Fitting an antibody to a DUF1659 domain

The site on this DUF1659 domain-containing protein from Syntrophomonas poses a mixed chemical problem. A helix displays leucine and valine, while the neighbouring strand and loop set a phenylalanine among lysines and an arginine. An antibody has to cover the nonpolar surface while accommodating the charges beside it.

The target sequence is: MAVTTTSLSSDLVLVMDAGTGASGQPLSKNRIFKNVKTSATNEDVYAVAQTLVGLQSKTNNAIQRRDIVELEEE

The starting antibody Fv is: VH: QVQLQESGPGLVKPSETLSLTCTVSGFSVSGSSLSWIRQPPGKGLEWIGYINHNRNTNFHSPLKSRVTISVDTSKNQFSLKLSSVTAADTAVYYCAKLEIEDDDERGTSSLFVYWGQGTLVTVSS VL: DIQMTQSPSSLSASVGDRVTITCRASENINVALAWYQQKQGKAPKLLLYAAFLLADGVPSRFSGSGSGTDYTLTISSLQPEDFATYFCQHITASTSTFGQGTKLEIK

The predicted pose of the binder on its target:
């Protein structure tokens, strides 16, 4: 049984520092940029992320890529 | 809502200093960045320079020796000064701000560029 | 400063046409590129940033591609409101240079 995949979407996620909560816990905020081309390389997505981080004053804690794929039996 | 408005004299004599302000609403100039851009009539856009949230500046190299960009936090304004002007400095002058904004209802972010309306400055005797 | 060269400088097209405009940087800009539309008498409007991300509210007929030094703006099916001048811009935290513009006129 072969399973194929179809790429549905790709999003860029910037995990930004959001200070400290009431209990002293570190907080973060995700900035999610939709509609990244599903065919974009991780290298290009990372370069986009670095440009966008450079336009902000908040500290960037992580750069993530979220991909959604559909699985189907051939 | 972020709004930008340029103001200053519309006519400047050659060799004098062009001085403009960009009045900002919807955010504090403390911790903010801003760009100045100009467009000679009928021509393309020319970046003049910017000032970032750390107050570091960078300027278009041919203009660098004549340009000052500054901030007045008490008036919530950015300023542009361009010294020793000639007719070549006649242009519409814009302030502009790049801002990443969150849509909390959708959980997404996007880049926005806010522009002032532009103000024409004519350099003429 | 990084130089941005657009081509063509102007073009004529009809409603419904597919249009491409190119922008070449003097050095690798790592997709740090924005595209703007400017109608006469108005401030520019952001269309795309990071070479291929659509700005909020921009129709999907606008798309971007490219990497390194070479970038392209495509309008898949030209509409009457798309006749304007288009600019590319290298965007970083420290510099911001524009291409010379491409005027898109009705044929």
């Amino acid at each position: 049984m072969a399973v194929t995949t179809t790429s549905l979407s790709s999003d860029l996620v910037l995990v930004m520092d959001a200070g400290t909560g009431a209990s002293g816990q570190p907080l973060s905020k995700n900035r999610i940029f939709k509609n990244v081309k599903t065919s974009a390389t991780n290298e290009d997505v990372y370069a986009v992320a670095q440009t966008l981080v450079g336009l902000q004053s908040k500290t960037n804690n992580a750069i993530q890529r979220r991909d959604i794929v559909e699985l189907e039996e051939e | 809502q972020v709004q930008l408005q340029e103001s200053g004299p519309g006519l400047v004599k050659p060799s004098e200093t062009l001085s403009l302000t960009c009045t900002v609403s919807g955010f504090s100039v403390s911790g903010s960045s801003l760009s100045w851009i100009r467009q000679p009539p009928g021509k393309g856009l020319e970046w003049i320079g910017y000032i970032n949230h750390n107050r570091n500046t960078n300027f278009h190299s041919p203009l660098k020796s004549r340009v000052t960009i500054s901030v007045d936090t008490s008036k919530n304004q950015f300023s542009l000064k361009l010294s020793s002007v000639t007719a070549a400095d006649t242009a519409v002058y814009y302030c502009a701000k790049l801002e990443i904004e969150d849509d909390d209802e959708r959980g997404t972010s996007s880049l926005f560029v806010y522009w002032g309306q532009g103000t024409l400055v004519t350099v003429s005797s | 400063d990084i130089q941005m060269t657009q081509s063509p400088s102007s073009l004529s097209a009809s409603v419904g046409d597919r249009v491409t405009i190119t922008c070449r940087a003097s050095e690798n800009i790592n997709v740090a590129l924005a595209w703007y539309q400017q109608k006469q008498g108005k401030a520019p409007k952001l269309l795309l940033y990071a070479a291929f991300l659509l700005a909020d509210g921009v129709p999907s007929r606008f798309s971007g591609s490219g990497s390194g030094t070479d970038y392209t703006l495509t309008i898949s099916s030209l509409q009457p409101e798309d006749f304007a001048t288009y600019f590319c811009q290298h965007i970083t935290a420290s510099t911001s240079t524009f291409g010379q513009g491409t005027k898109l006129e009705i044929k």

Numbering runs sequentially along each chain. All structures and outcomes here are computed predictions, with no experimental test behind them.

Initially, the heavy-chain CDR-H3 loop lies along the target strand from K29 to F33 and reaches target L52 and L55. The light chain covers the helix around target V48 and the loop at V36 and K37. Each mutant is compared with the best design so far.

Heavy-chain S109I + light-chain I91H is predicted to be severely damaging. S109 lies against target R31 and F33 and makes a backbone hydrogen bond with I32, while I91 only grazes target T51. The mutant cannot be placed reliably. A branched side chain may crowd the strand pairing, but the histidine could also be responsible.

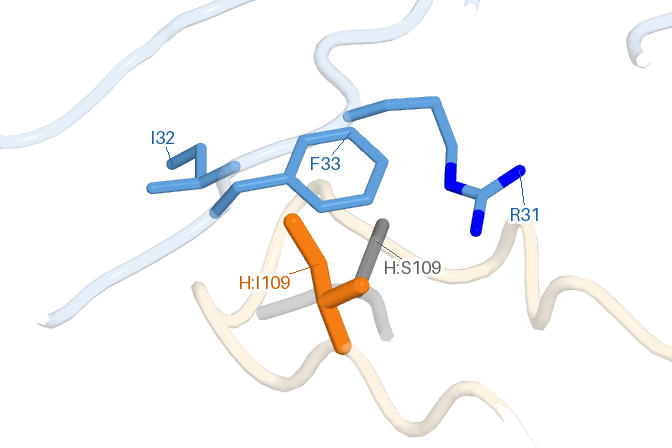
Heavy-chain S109I beside target R31, I32 and F33, with the old side chain gray, the new one orange and target residues blue. In every panel, a dashed line is a polar contact in that particular model; the text counts only contacts that most of the models share.

Light-chain A50D, in CDR-L2, scores far below the starting design. The alanine methyl rests on target V48, and with aspartate no dependable binding arrangement emerges. The likely cost is stripping water from a carboxylate against a nonpolar helix face.

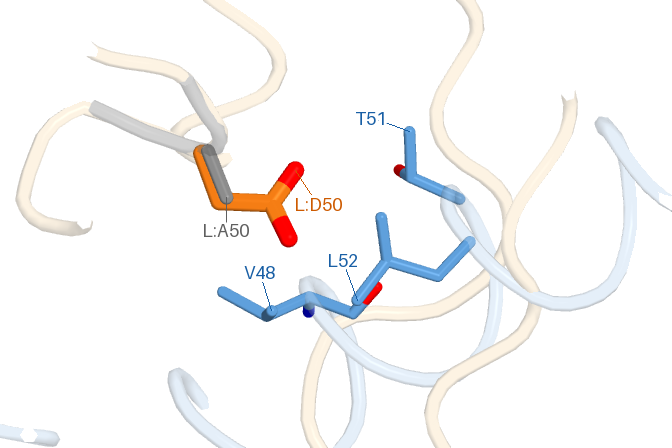
Light-chain A50D laid onto the earlier pose, near target V48, T51 and L52.

Heavy-chain D102T + light-chain L53F comes out behind in the prediction. Threonine trades the salt bridges to target K29 and R31 for a hydrogen bond to R31. Phenylalanine keeps the leucine's contact with target V36 and adds F33, N35 and V48. The extra coverage may fail to repay the lost charge pairing, though the two effects are not separated.

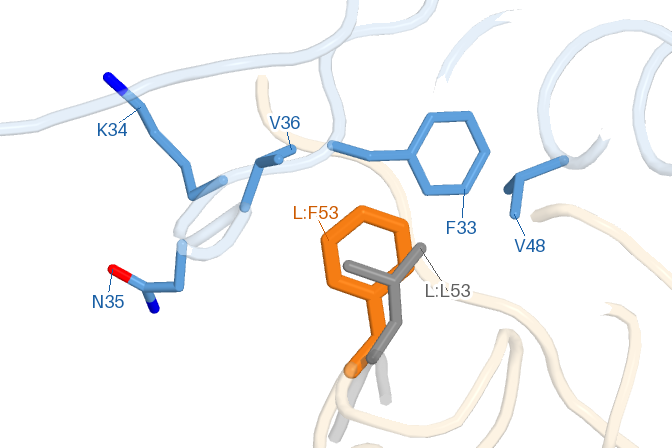
Light-chain L53F among target F33, N35, V36 and V48.

Light-chain A93T is predicted to be tolerated, with no real gain. Both side chains sit against target G54, so this CDR-L3 position seems to have room for a little extra bulk.

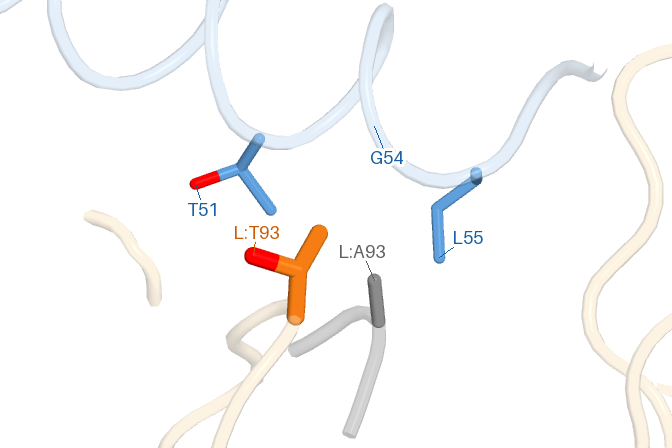
Light-chain A93T near target T51, G54 and L55.

Heavy-chain I100E + L111H is expected to reduce affinity sharply. I100 nestles among target R31, F33, L52 and Q56, and L111 skims target F33 and L55. With both replaced, the model finds no convincing complex. Putting polar groups on this largely greasy patch is probably costly, though neither substitution can be blamed alone.

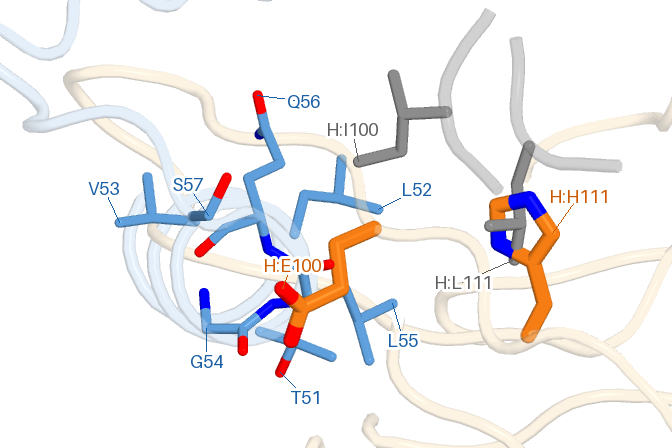
Heavy-chain I100E + L111H laid onto the earlier pose, near target L52, L55 and Q56.

Light-chain L53Y scores below the starting design. Tyrosine still meets target V36, but light-chain Y49 loses its contact with target F33. The larger, hydroxyl-bearing ring may disturb its neighbour without gaining anything itself.

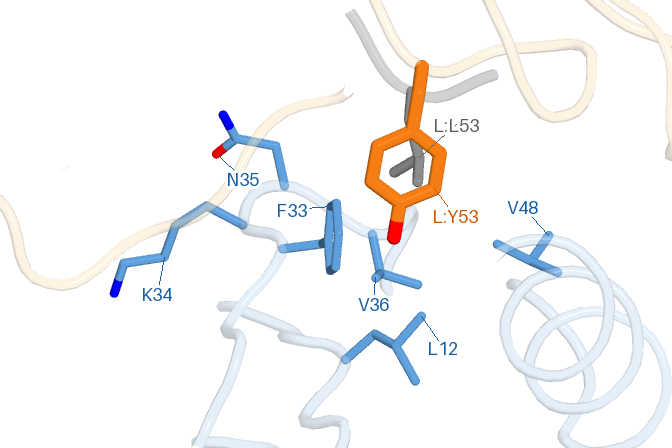
Light-chain L53Y near target F33, V36 and V48.

Heavy-chain D102Y is predicted to be damaging. The ring lies along target K29 and R31 but cannot form the aspartate's salt bridges, and heavy-chain I100 slips away from R31. Together with the threonine mutant, this suggests that the basic pair favors a negative charge.

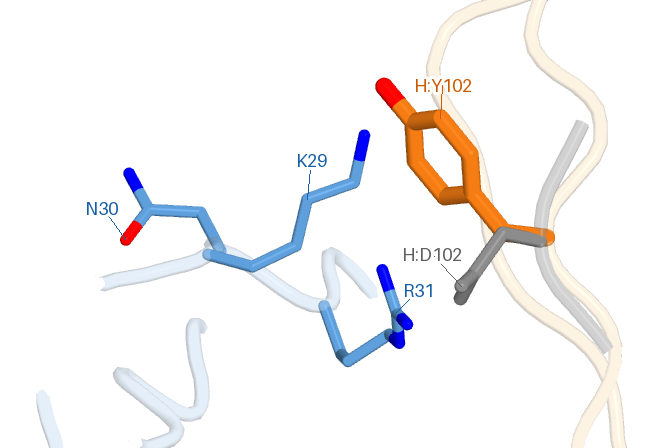
Heavy-chain D102Y beside target K29 and R31.

Heavy-chain S110G comes out far behind in the prediction. Serine and glycine both only brush target F33, so contacts do not explain the drop. Glycine may loosen CDR-H3 right beside the residue that pairs with the target strand.

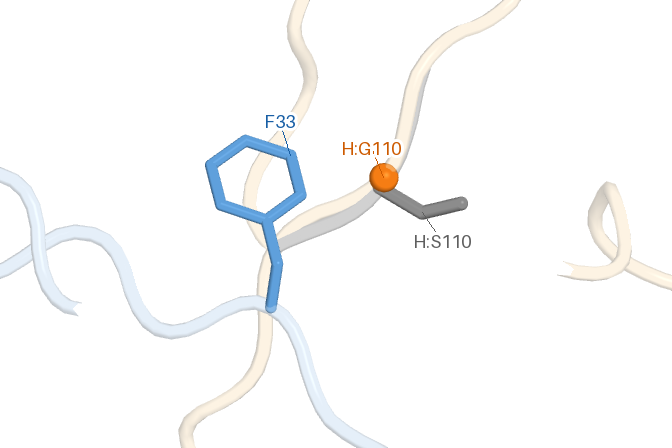
Heavy-chain S110G near target F33.

Heavy-chain T108G + light-chain L53I scores level with the starting design. Glycine keeps only a trace of the threonine's contact with target K34, and isoleucine leaves target V36 to skim K34 and N35. Heavy-chain D102 sits less closely against target K29 and R31, and the light-chain G64 backbone loses its hydrogen bond to target K37. These losses leave the unchanged outcome unexplained.

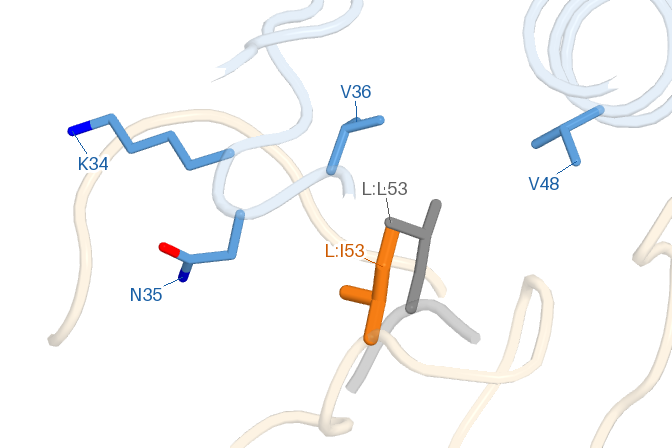
Light-chain L53I near target K34, N35 and V36.

Heavy-chain S33F + T108S is expected to enhance affinity and becomes the best design so far. In CDR-H1, S33 had no consistent partner, whereas the phenylalanine reaches target L55. S108 keeps the contact with target K34. Heavy-chain H53 now touches target Q56 and hydrogen-bonds to its backbone, and the heavy-chain R106 backbone bonds to K34. Covering the leucine is a plausible source of the gain, although the serine may contribute.

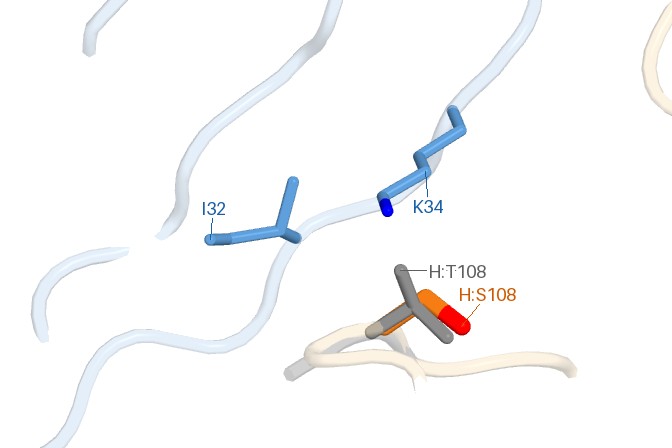
Heavy-chain T108S beside target I32 and K34.

Light-chain I91L, added to that pair, is predicted to be advantageous and is also carried forward. Either isomer makes only glancing contact with target T51, and light-chain V31 actually loses touch with target V48. The contacts offer no explanation; leucine may simply fit better within the antibody.

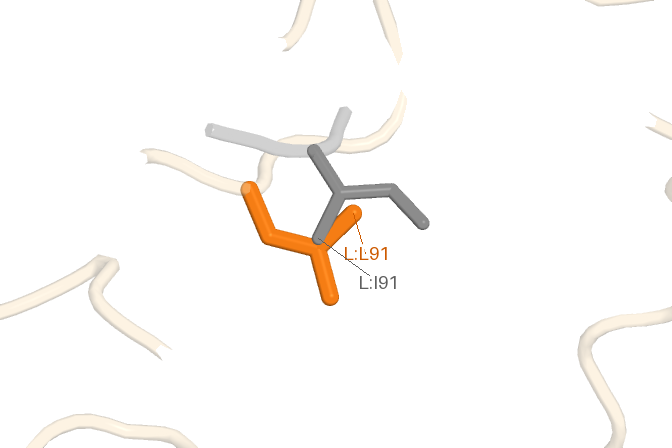
Light-chain I91L, with no target residue close enough to be drawn.

Heavy-chain S108F + light-chain L53F is predicted to be tolerated but no better, and is not kept. F108 stays against target K34, while F53 spreads from target V36 across F33, K34 and N35. The heavy-chain R106 backbone bond to K34 disappears. Broader contact evidently need not mean a better design.

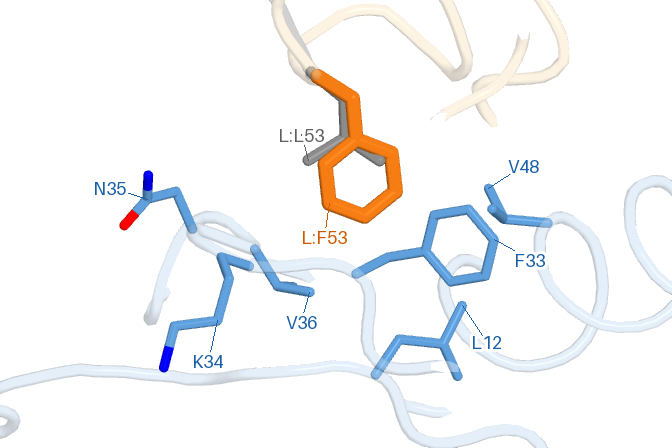
Light-chain L53F alongside target F33, K34, N35 and V36.

Heavy-chain H53F scores below the best design so far. Phenylalanine still lies against target Q56 and S57 but cannot hydrogen-bond to the Q56 backbone. Heavy-chain L111 and light-chain V31 gain contacts with target L55 and V48, respectively. Against that, heavy-chain D102 loosens against target R31, light-chain N30 loses a hydrogen bond to target D44, and light-chain F52 leaves target A40. A polar ring may suit this polar edge better, though the changes are widespread.

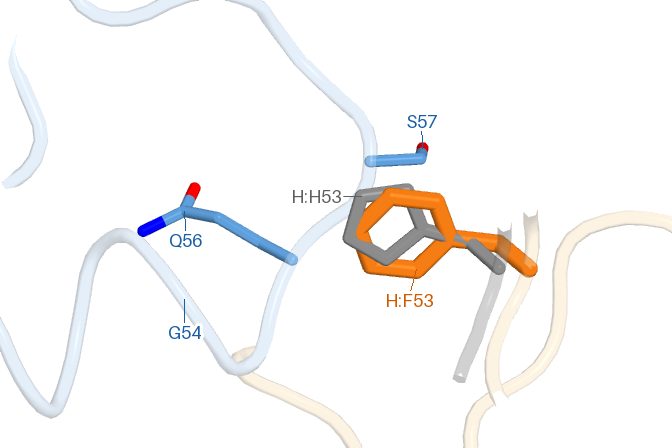
Heavy-chain H53F near target Q56 and S57.

Heavy-chain G107A + light-chain A93M is expected to reduce affinity. Alanine, like glycine, hardly meets target I32 and K34, while methionine adds target T51 to the existing G54 contact. The loop may need glycine's backbone freedom, or methionine may be too long; this pair cannot tell us which.

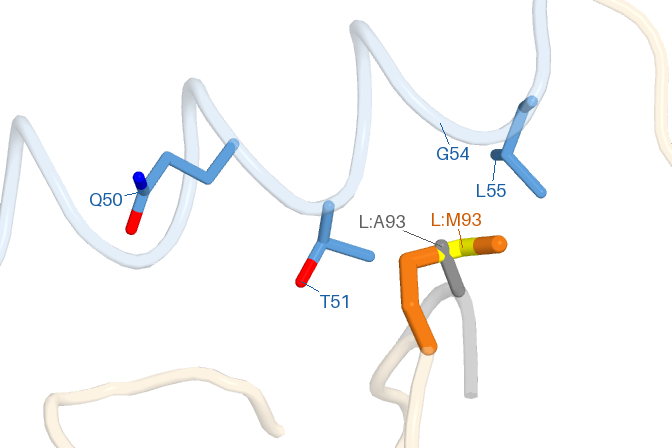
Light-chain A93M near target T51, G54 and L55.

Heavy-chain F33W comes out even in the prediction, so phenylalanine stays. Tryptophan also covers target L55, while heavy-chain H53 draws back from target Q56. The smaller ring appears to be enough.

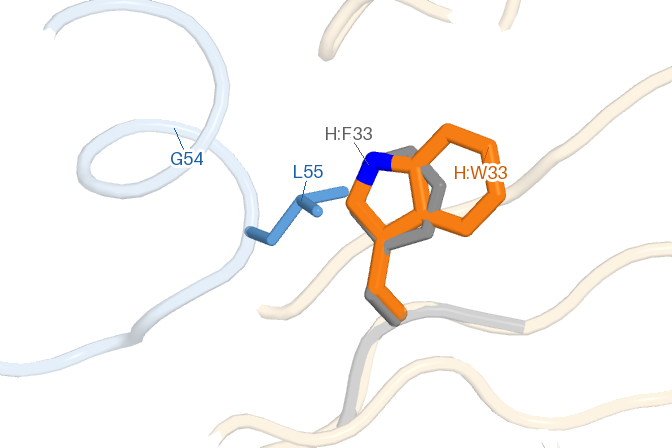
Heavy-chain F33W beside target G54 and L55.

Heavy-chain F112K + light-chain A93S scores above the best design so far, and both substitutions are kept. Neither residue at heavy-chain 112 contacts the target consistently, while S93 touches target L55 as well as G54. Heavy-chain D104 regains the salt bridge to target K29 seen in the starting design. Heavy-chain H53 loses its contact and hydrogen bond with target Q56, so that bond seems dispensable. The gain could come from the serine, an indirect effect of the lysine on CDR-H3, or both.

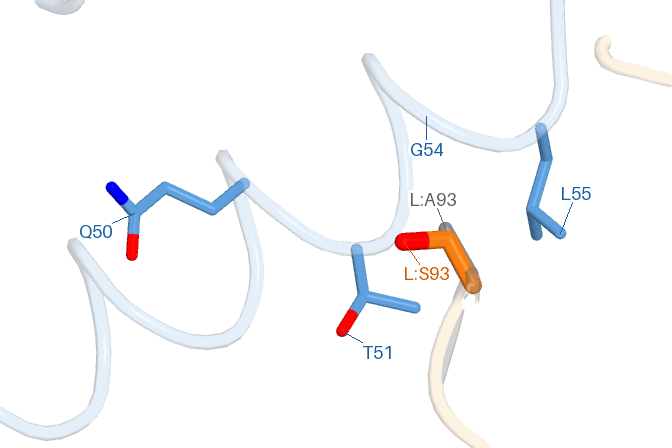
Light-chain A93S near target T51, G54 and L55.

The overall best design carries heavy-chain S33F + T108S + F112K and light-chain I91L + A93S. It comes out far ahead of the start in the prediction, with a confidently modelled interface.

Its sequence is: VH: QVQLQESGPGLVKPSETLSLTCTVSGFSVSGSFLSWIRQPPGKGLEWIGYINHNRNTNFHSPLKSRVTISVDTSKNQFSLKLSSVTAADTAVYYCAKLEIEDDDERGSSSLKVYWGQGTLVTVSS VL: DIQMTQSPSSLSASVGDRVTITCRASENINVALAWYQQKQGKAPKLLLYAAFLLADGVPSRFSGSGSGTDYTLTISSLQPEDFATYFCQHLTSSTSTFGQGTKLEIK

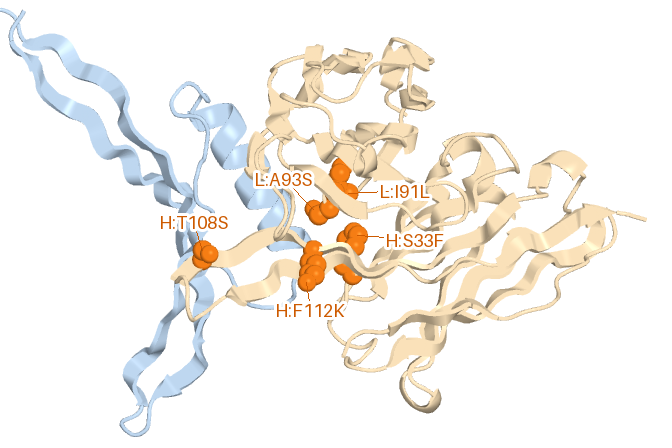
The whole final complex, with the target pale blue, the antibody pale orange and side chains that differ from the start as orange spheres.

The predictions favor nonpolar cover for the target's hydrophobic residues. Heavy-chain I100 and light-chain Y49 share target F33 and L52, heavy-chain L98 and an aromatic at heavy-chain 33 cover target L55, and the small light-chain A50 meets target V48. Beside this core, target K29 and R31 are best answered by acids, heavy-chain D102 and D104, while heavy-chain S109 pairs with the target backbone at I32.

The models also prefer serine to glycine at heavy-chain 110, histidine to phenylalanine at heavy-chain 53, and leucine to isoleucine at light-chain 91. Small residues do well at light-chain 93, and heavy-chain 108 appears permissive. The things to avoid are charge against the nonpolar patch, loss of the acid at heavy-chain 102, and larger rings added just for contact, which bring no predicted benefit at light-chain 53.